Q: A phenylalanine on a target helix, facing the binder's strands, marks this site on a bacterial DUF4143 domain-containing protein.

The target sequence is: MSAELPLVRRLEPWHANVGKRLVKSPRVYVRDSGITHTLLGLTTQKDLLGHPVVGASWEGFVIETLIAAAPAGTESNFYRTSAGAEIDLLLTPPGGRPWAIEIKRSLTPKLEKGFYLACEDIDPARRIVVYPGQEVFPLKNGIEAMPLASLGKSLLDLV

The starting minibinder, of 81 residues, is: DDNDKSRPAMIVIQDGNLTLLAIKKEGKIIFFATRTNEKGEILPAMLTIKVDLNVKEFKEFIEKNKDKIISYFSKKLEELQ

In silico complex, binder last:
């Protein structure tokens, strides 16, 4: 049995020239895997064994899901300034403007001032709060609260 | 070349407090599963399978294996508690 290898993803800071000091430290998300490769009983000529990844944080899980759903070539970043503007995840589809995504764990998501400030800096194409609920609903300032599955579908539909 | 193999697709399965997304993309199926425990905490898990299916084959694969997939993730998320 091979040793288990953790997977690490780093989000890069957004390099937009917005006239504010940016925090450029990458975020590190550790993906852990307990490898059980026979569970699904694949029996066709197309069978390939995968590598399970278990135990991700909610934020890391959401980021991985959305990157997987996004078009190939989509850039992923975070945004944070010394003035307190911040966005958890920016996804920029090829040839498009960024989607600003805030990640919340609450069924009643509430946005912080930093997200509004960051959206003023960046003027994103979409302003989204992804949360673990079941309904899409509007918030102030053109912001949409979206379930993870709904946001994932929106990204898949870009292709 | 079969354009259906290059097309992404997603299937959502709800089973009680388990939500499972299966995403077919780029020669892979990626499963994203979450379950909310009694404390309101969200327990995530995911699994990637390297297999290149068209959309019809993907739907058939998920439907044929639905109970096994649900059972696997239910057990896995139970182990995380």

How do they meet?

A: That phenylalanine, target F61, lies against the binder's third and fourth strands. The fourth also makes backbone hydrogen bonds to a target loop, while the binder's helix reaches target L39, L42 and V54. All structures and binding effects here are model predictions, so experiments might show something different.

Q: What does M46T do in the binder's fourth strand?

A: Predicted affinity decreases. Methionine rests against target V53 and E64 and forms a backbone hydrogen bond with V53, whereas the mutant has no reliable placement. Short, branched threonine may lack the necessary reach.

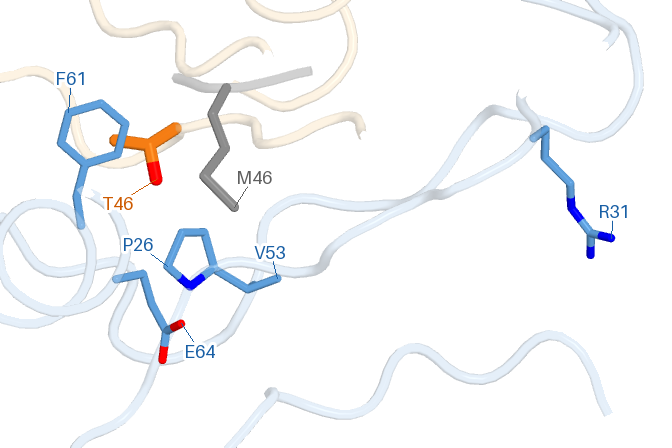
M46T is shown with the old side chain gray, the new one orange, and target P26, R31, V53, F61 and E64 blue. Dashes in these pictures mark polar contacts in a single prediction; the description keeps to bonds found in a majority of the models.

Q: What about E26S in a binder loop, F32Y in the third strand and I69F in the helix?

A: The calculation disfavors this mutant and cannot settle how it docks. In the parent sequence, F32 nestles among target F61, E64, T65 and A68, while E26 only grazes target A72 and I69 has no steady partner. That makes F32Y a suspect, though this mutant doesn't isolate it.

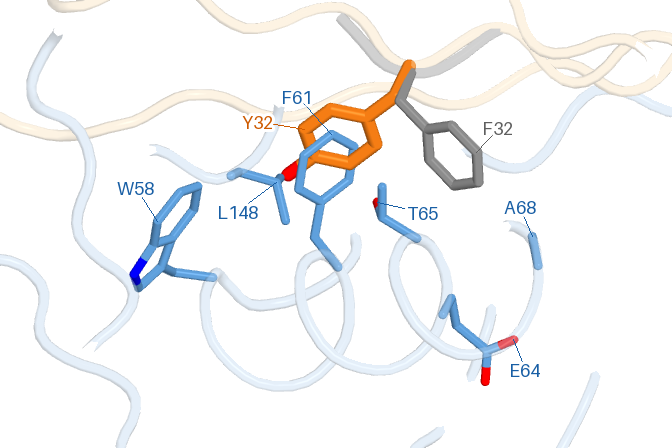
F32Y is laid onto the earlier pose, beside target W58, F61, E64, T65, A68 and L148.

Q: And K68R, in the binder's helix?

A: Computed binding is about the same. Lysine has no lasting target contact, and arginine, which keeps the positive charge, merely brushes target G41. Binder Y72 gains contact with target T38 without evident benefit, so the parent sequence stays.

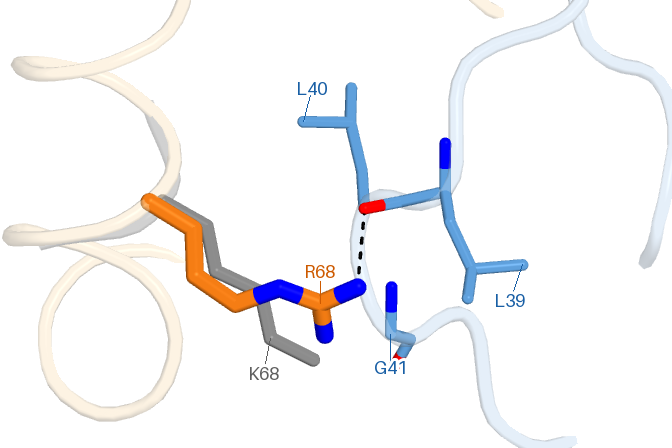
K68R appears with target L39, L40 and G41.

Q: What happens with F32Y alone?

A: Computed binding goes down. Phenylalanine's fit against target F61, E64, T65 and A68 gives way to an uncertain binding mode. Tyrosine adds only a hydroxyl, which suggests that this spot lacks room or a hydrogen-bond partner for it.

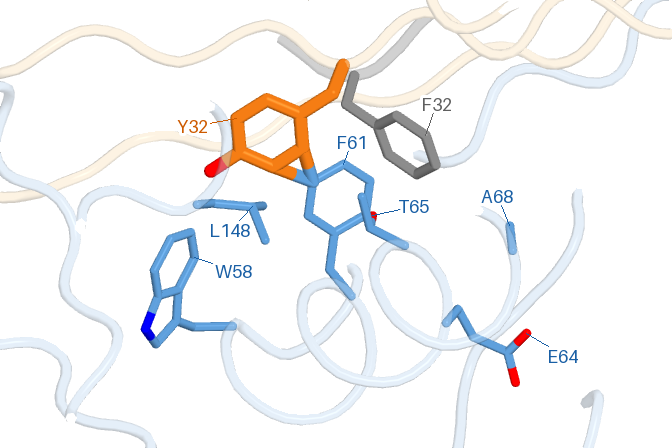
F32Y is drawn among target W58, F61, E64, T65, A68 and L148.

Q: How does F31L fare, next door on that strand?

A: It is disfavored by the calculation. Binder F31 leans on target L40, and with leucine the complex is no longer dependably modelled. Both side chains are hydrophobic, so the ring's size or flat shape may matter.

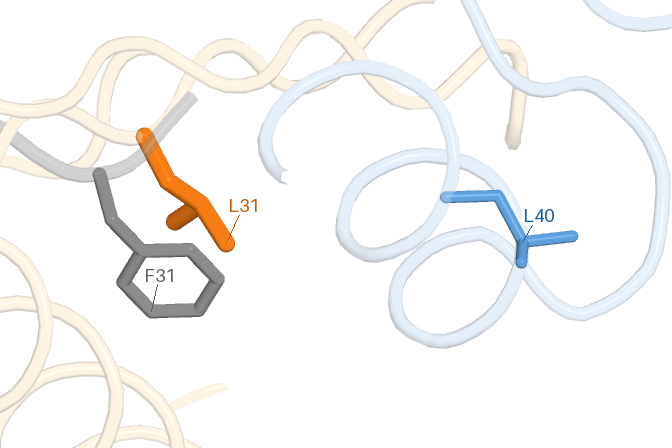
F31L is shown beside target L40.

Q: Suppose F32N comes with L80P, near the end of the binder's helix?

A: Predicted affinity falls, and no trustworthy pose emerges. Small, polar asparagine replaces the ring that meets target F61, E64, T65 and A68. Proline replaces a leucine touching target V54 and may disturb the helix. Either substitution could be responsible.

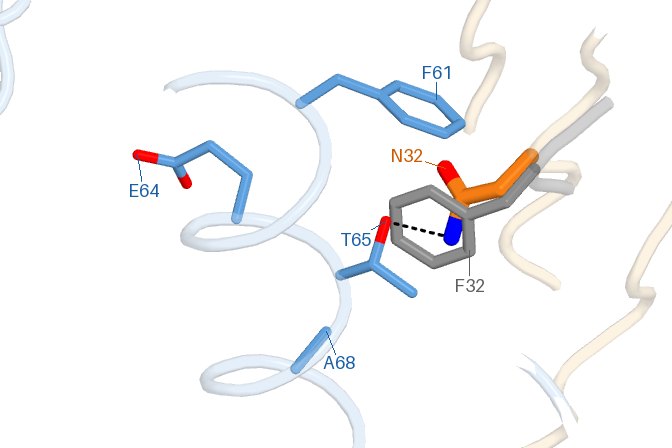
F32N appears with target F61, E64, T65 and A68.

Q: What of P44V in the fourth strand, L53M in a loop and S71D in the helix?

A: Predicted affinity increases greatly, and all three enter the parent sequence. Valine touches target F61, as proline does. Binder M53 gives up leucine's contact with target K46, and position 71 has no steady partner either way. The pose shifts, bringing binder I23 against target A68. Valine plausibly suits a strand better, having the backbone NH that proline lacks, but the credit belongs to the set.

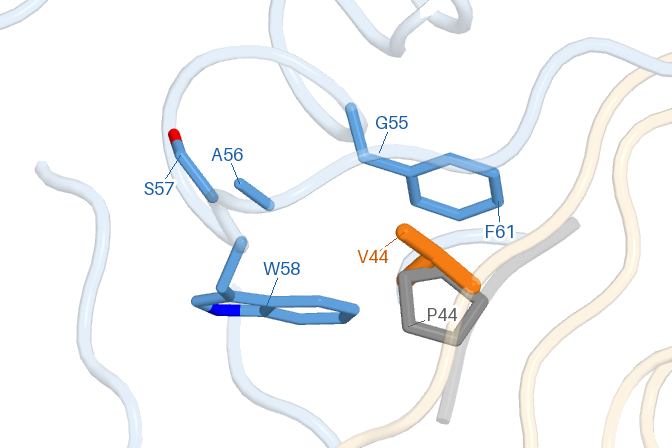
P44V is drawn with target G55, A56, S57, W58 and F61.

Q: From there, what do I11K in the first strand and A45V and M46R in the fourth do?

A: Computed binding drops sharply, leaving the binder's position unresolved. In the parent sequence, M46 lies against target V53 and pairs with its backbone, A45 skims target V53 and F61, and I11 makes no stable target contact. Added charge or bulk might upset the pairing, or lysine might disturb the binder's fold.

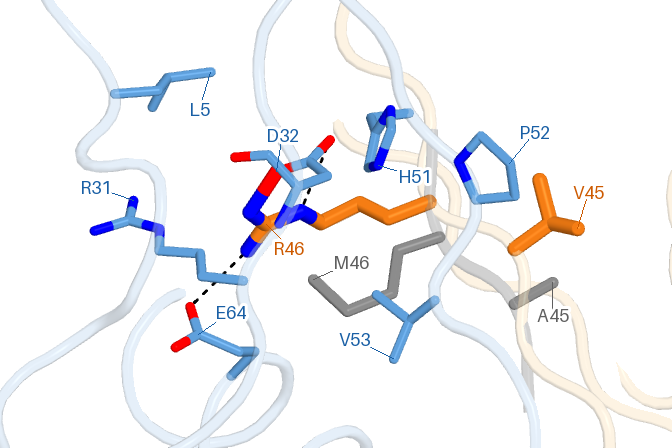
M46R and A45V appear with target L5, R31, D32, H51, P52, V53 and E64.

Q: And Q14E in the first strand, together with V44P?

A: The calculation strongly disfavors the pair. Binder residue 14 hardly reaches target Q134 in either form. Proline keeps target F61 and adds target P26, A56 and a backbone bond to V53, while binder T48 pairs with target L49. However, binder I23 loses target A68, and binder I42 loses target R105. These mixed changes don't readily explain so large a drop.

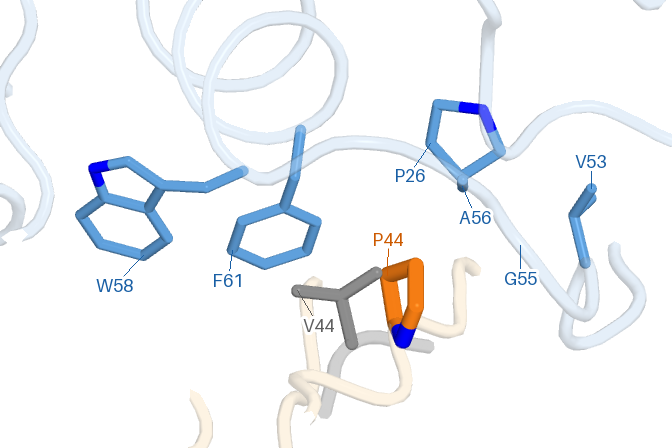
V44P is shown with target P26, V53, G55, A56, W58 and F61.

Q: What does I30S do in the third strand?

A: Computed binding goes up, and S30 joins the parent sequence. Isoleucine only just reaches target A68, and serine has no persistent contact, so the contacts offer no explanation. Perhaps a small polar residue suits a position with so little of the target to cover.

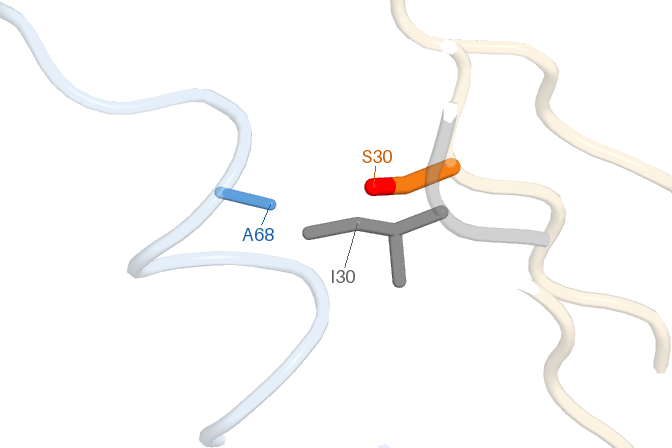
I30S is drawn beside target A68.

Q: How about L21S in the second strand with A45L in the fourth?

A: There is a large decrease in predicted affinity. Position 21 trades hydrophobic contact with target A149 for a hydrogen bond to target T65. L45 meets target P52, where alanine lightly touches target V53 and F61. The binder shifts and finds other contacts, but its M10 leaves target K153 and its I42 leaves target P132. The new arrangement apparently fails to repay those losses.

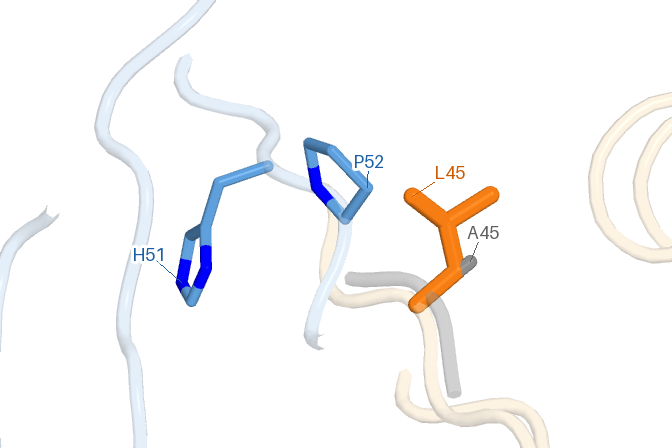
A45L appears with target H51 and P52, with the old binder laid onto the new pose.

Q: What follows from V12N in the first strand, L47F in the fourth and K76R in the helix?

A: Predicted affinity is essentially unchanged, and none is kept. F47 retains target P52 and adds target I35, but N12 loosens the contact with target A149, and R76 exchanges target P52 for a faint touch on V54. Elsewhere, binder K25 gains a hydrogen bond to target I67, while binder Q14 loses one to target Q134. Gains and losses may cancel.

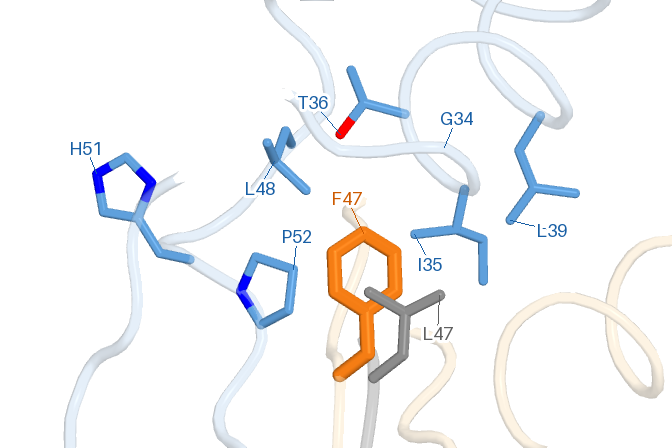
L47F is shown with target G34, I35, T36, L39, L48, H51 and P52.

Q: And M10L in the first strand, with V44P and T48V in the fourth?

A: Computed binding goes down steeply. L10 preserves contact with target G152 and K153, and V48 grazes target G50 and H51, where threonine has no steady partner. Proline holds target F61 but loses A56, and binder I42 again loses target R105. Both mutants restoring proline fare much worse, which implicates it without isolating it.

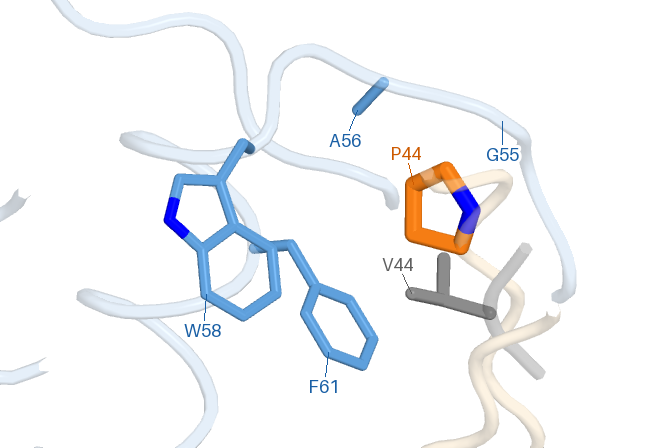
V44P is drawn with target G55, A56, W58 and F61.

Q: What about T34W in the third strand, with F61Y in the binder's own helix?

A: This mutant is favored by the calculation and becomes the parent sequence. Threonine meets only target F61, whereas tryptophan spans target W58, F61 and L148. Binder Y61 keeps just a light touch on target L40, where phenylalanine rests on L40 and L42. The broad indole covering a hydrophobic patch is the likelier cause, though neither substitution appears alone.

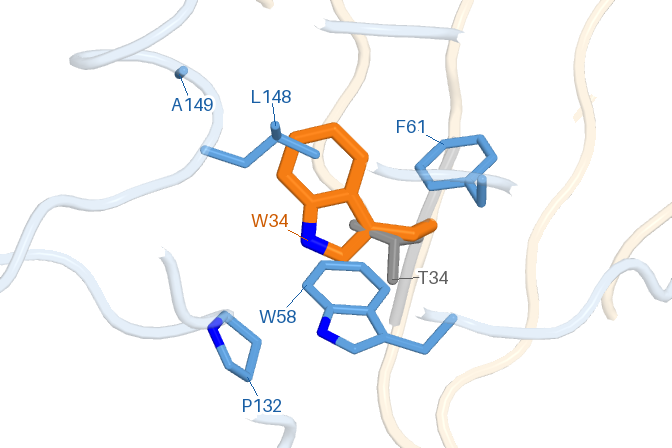
T34W appears with target W58, F61, P132, L148 and A149.

Q: How do I49L in the fourth strand and Y72V in the helix fare?

A: Computed binding holds about level, so the parent sequence stands. Position 49 swaps target L42 for glancing contacts with target L40, D47, L48 and L49. Position 72 moves from target L39 and L40 to I35 and T38, and binder L80 loses target G55. This region seems to accept alternative hydrophobic arrangements.

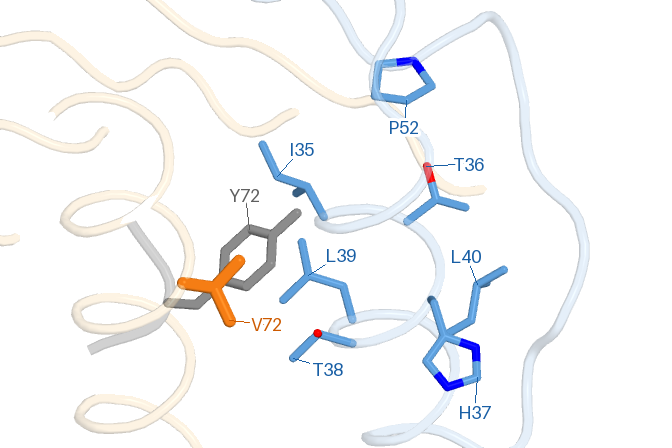
Y72V is shown with target I35, T36, H37, T38, L39, L40 and P52.

Q: What does F32Y do in this parent sequence?

A: Predicted affinity decreases. This time tyrosine sits against the same target residues as phenylalanine, F61, E64, T65 and A68, so lost contacts aren't the explanation. A cost for burying the hydroxyl would fit both backgrounds.

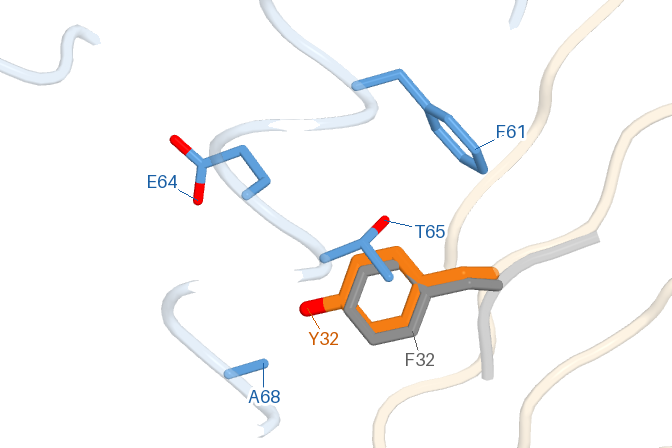
F32Y is drawn with target F61, E64, T65 and A68.

Q: And I23V and K25L in the second strand, with A33E in the third?

A: The mutant is heavily disfavored by the calculation, with no convincing docked structure. In the parent sequence, I23 covers target A68 and A69, K25 hydrogen-bonds to the backbone of target A68 and A70, and A33 brushes target F61. Valine is shorter, leucine's side chain cannot donate hydrogen bonds, and glutamate brings charge near an aromatic ring. Any of these could contribute.

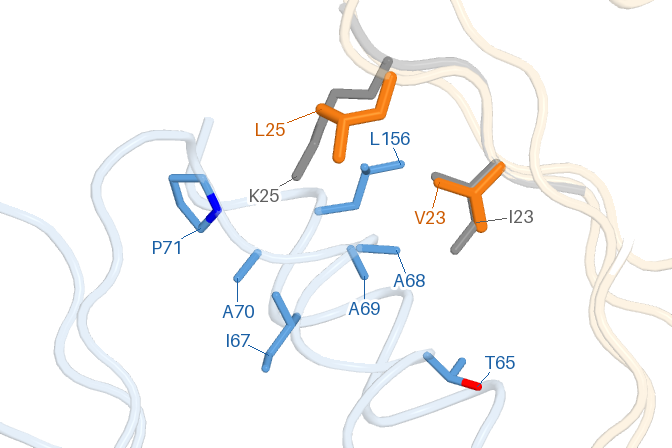
K25L and I23V are laid onto the earlier pose, with target T65, I67, A68, A69, A70, P71 and L156.

Q: Which design comes out best overall?

A: The one carrying I30S, T34W, P44V, L53M, F61Y and S71D. Its predicted affinity is far above the starting design's, and its interface is modelled with confidence.

Its sequence is: DDNDKSRPAMIVIQDGNLTLLAIKKEGKISFFAWRTNEKGEILVAMLTIKVDMNVKEFKEYIEKNKDKIIDYFSKKLEELQ

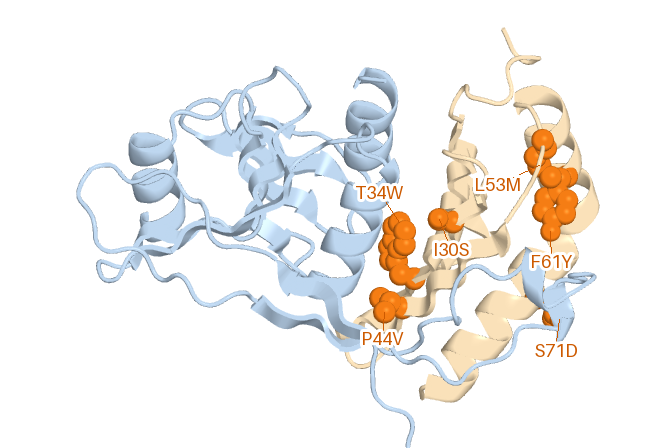
The whole final complex shows the target in pale blue and the binder in pale orange, with side chains that differ from the start as orange spheres.

Q: So what does this target want from a binder?

A: The predictions favor a hydrophobic sheet face over target F61 and W58. On the binder, that means phenylalanine at 32 and methionine at 46, with phenylalanine at 31 alongside, each supported by a single substitution. Tryptophan at 34 and valine at 44 also belong to the favored design, though their evidence comes from combined substitutions. The fourth strand pairs its backbone with the target's, joining binder V44, M46 and K50 to target G55, V53 and D47 respectively.

Around that center, the favored design keeps binder L21 on target A149, binder I23 on target A68 and A69, and binder K25 donating hydrogen bonds to the target backbone. Serine is preferred to isoleucine at binder position 30, while positions 47, 49, 68 and 72 appear more tolerant.

The calculations argue against tyrosine at binder position 32, leucine at 31 and threonine at 46. Less directly, they disfavor proline at 44 and polar or charged replacements at 21, 32, 33 and 46.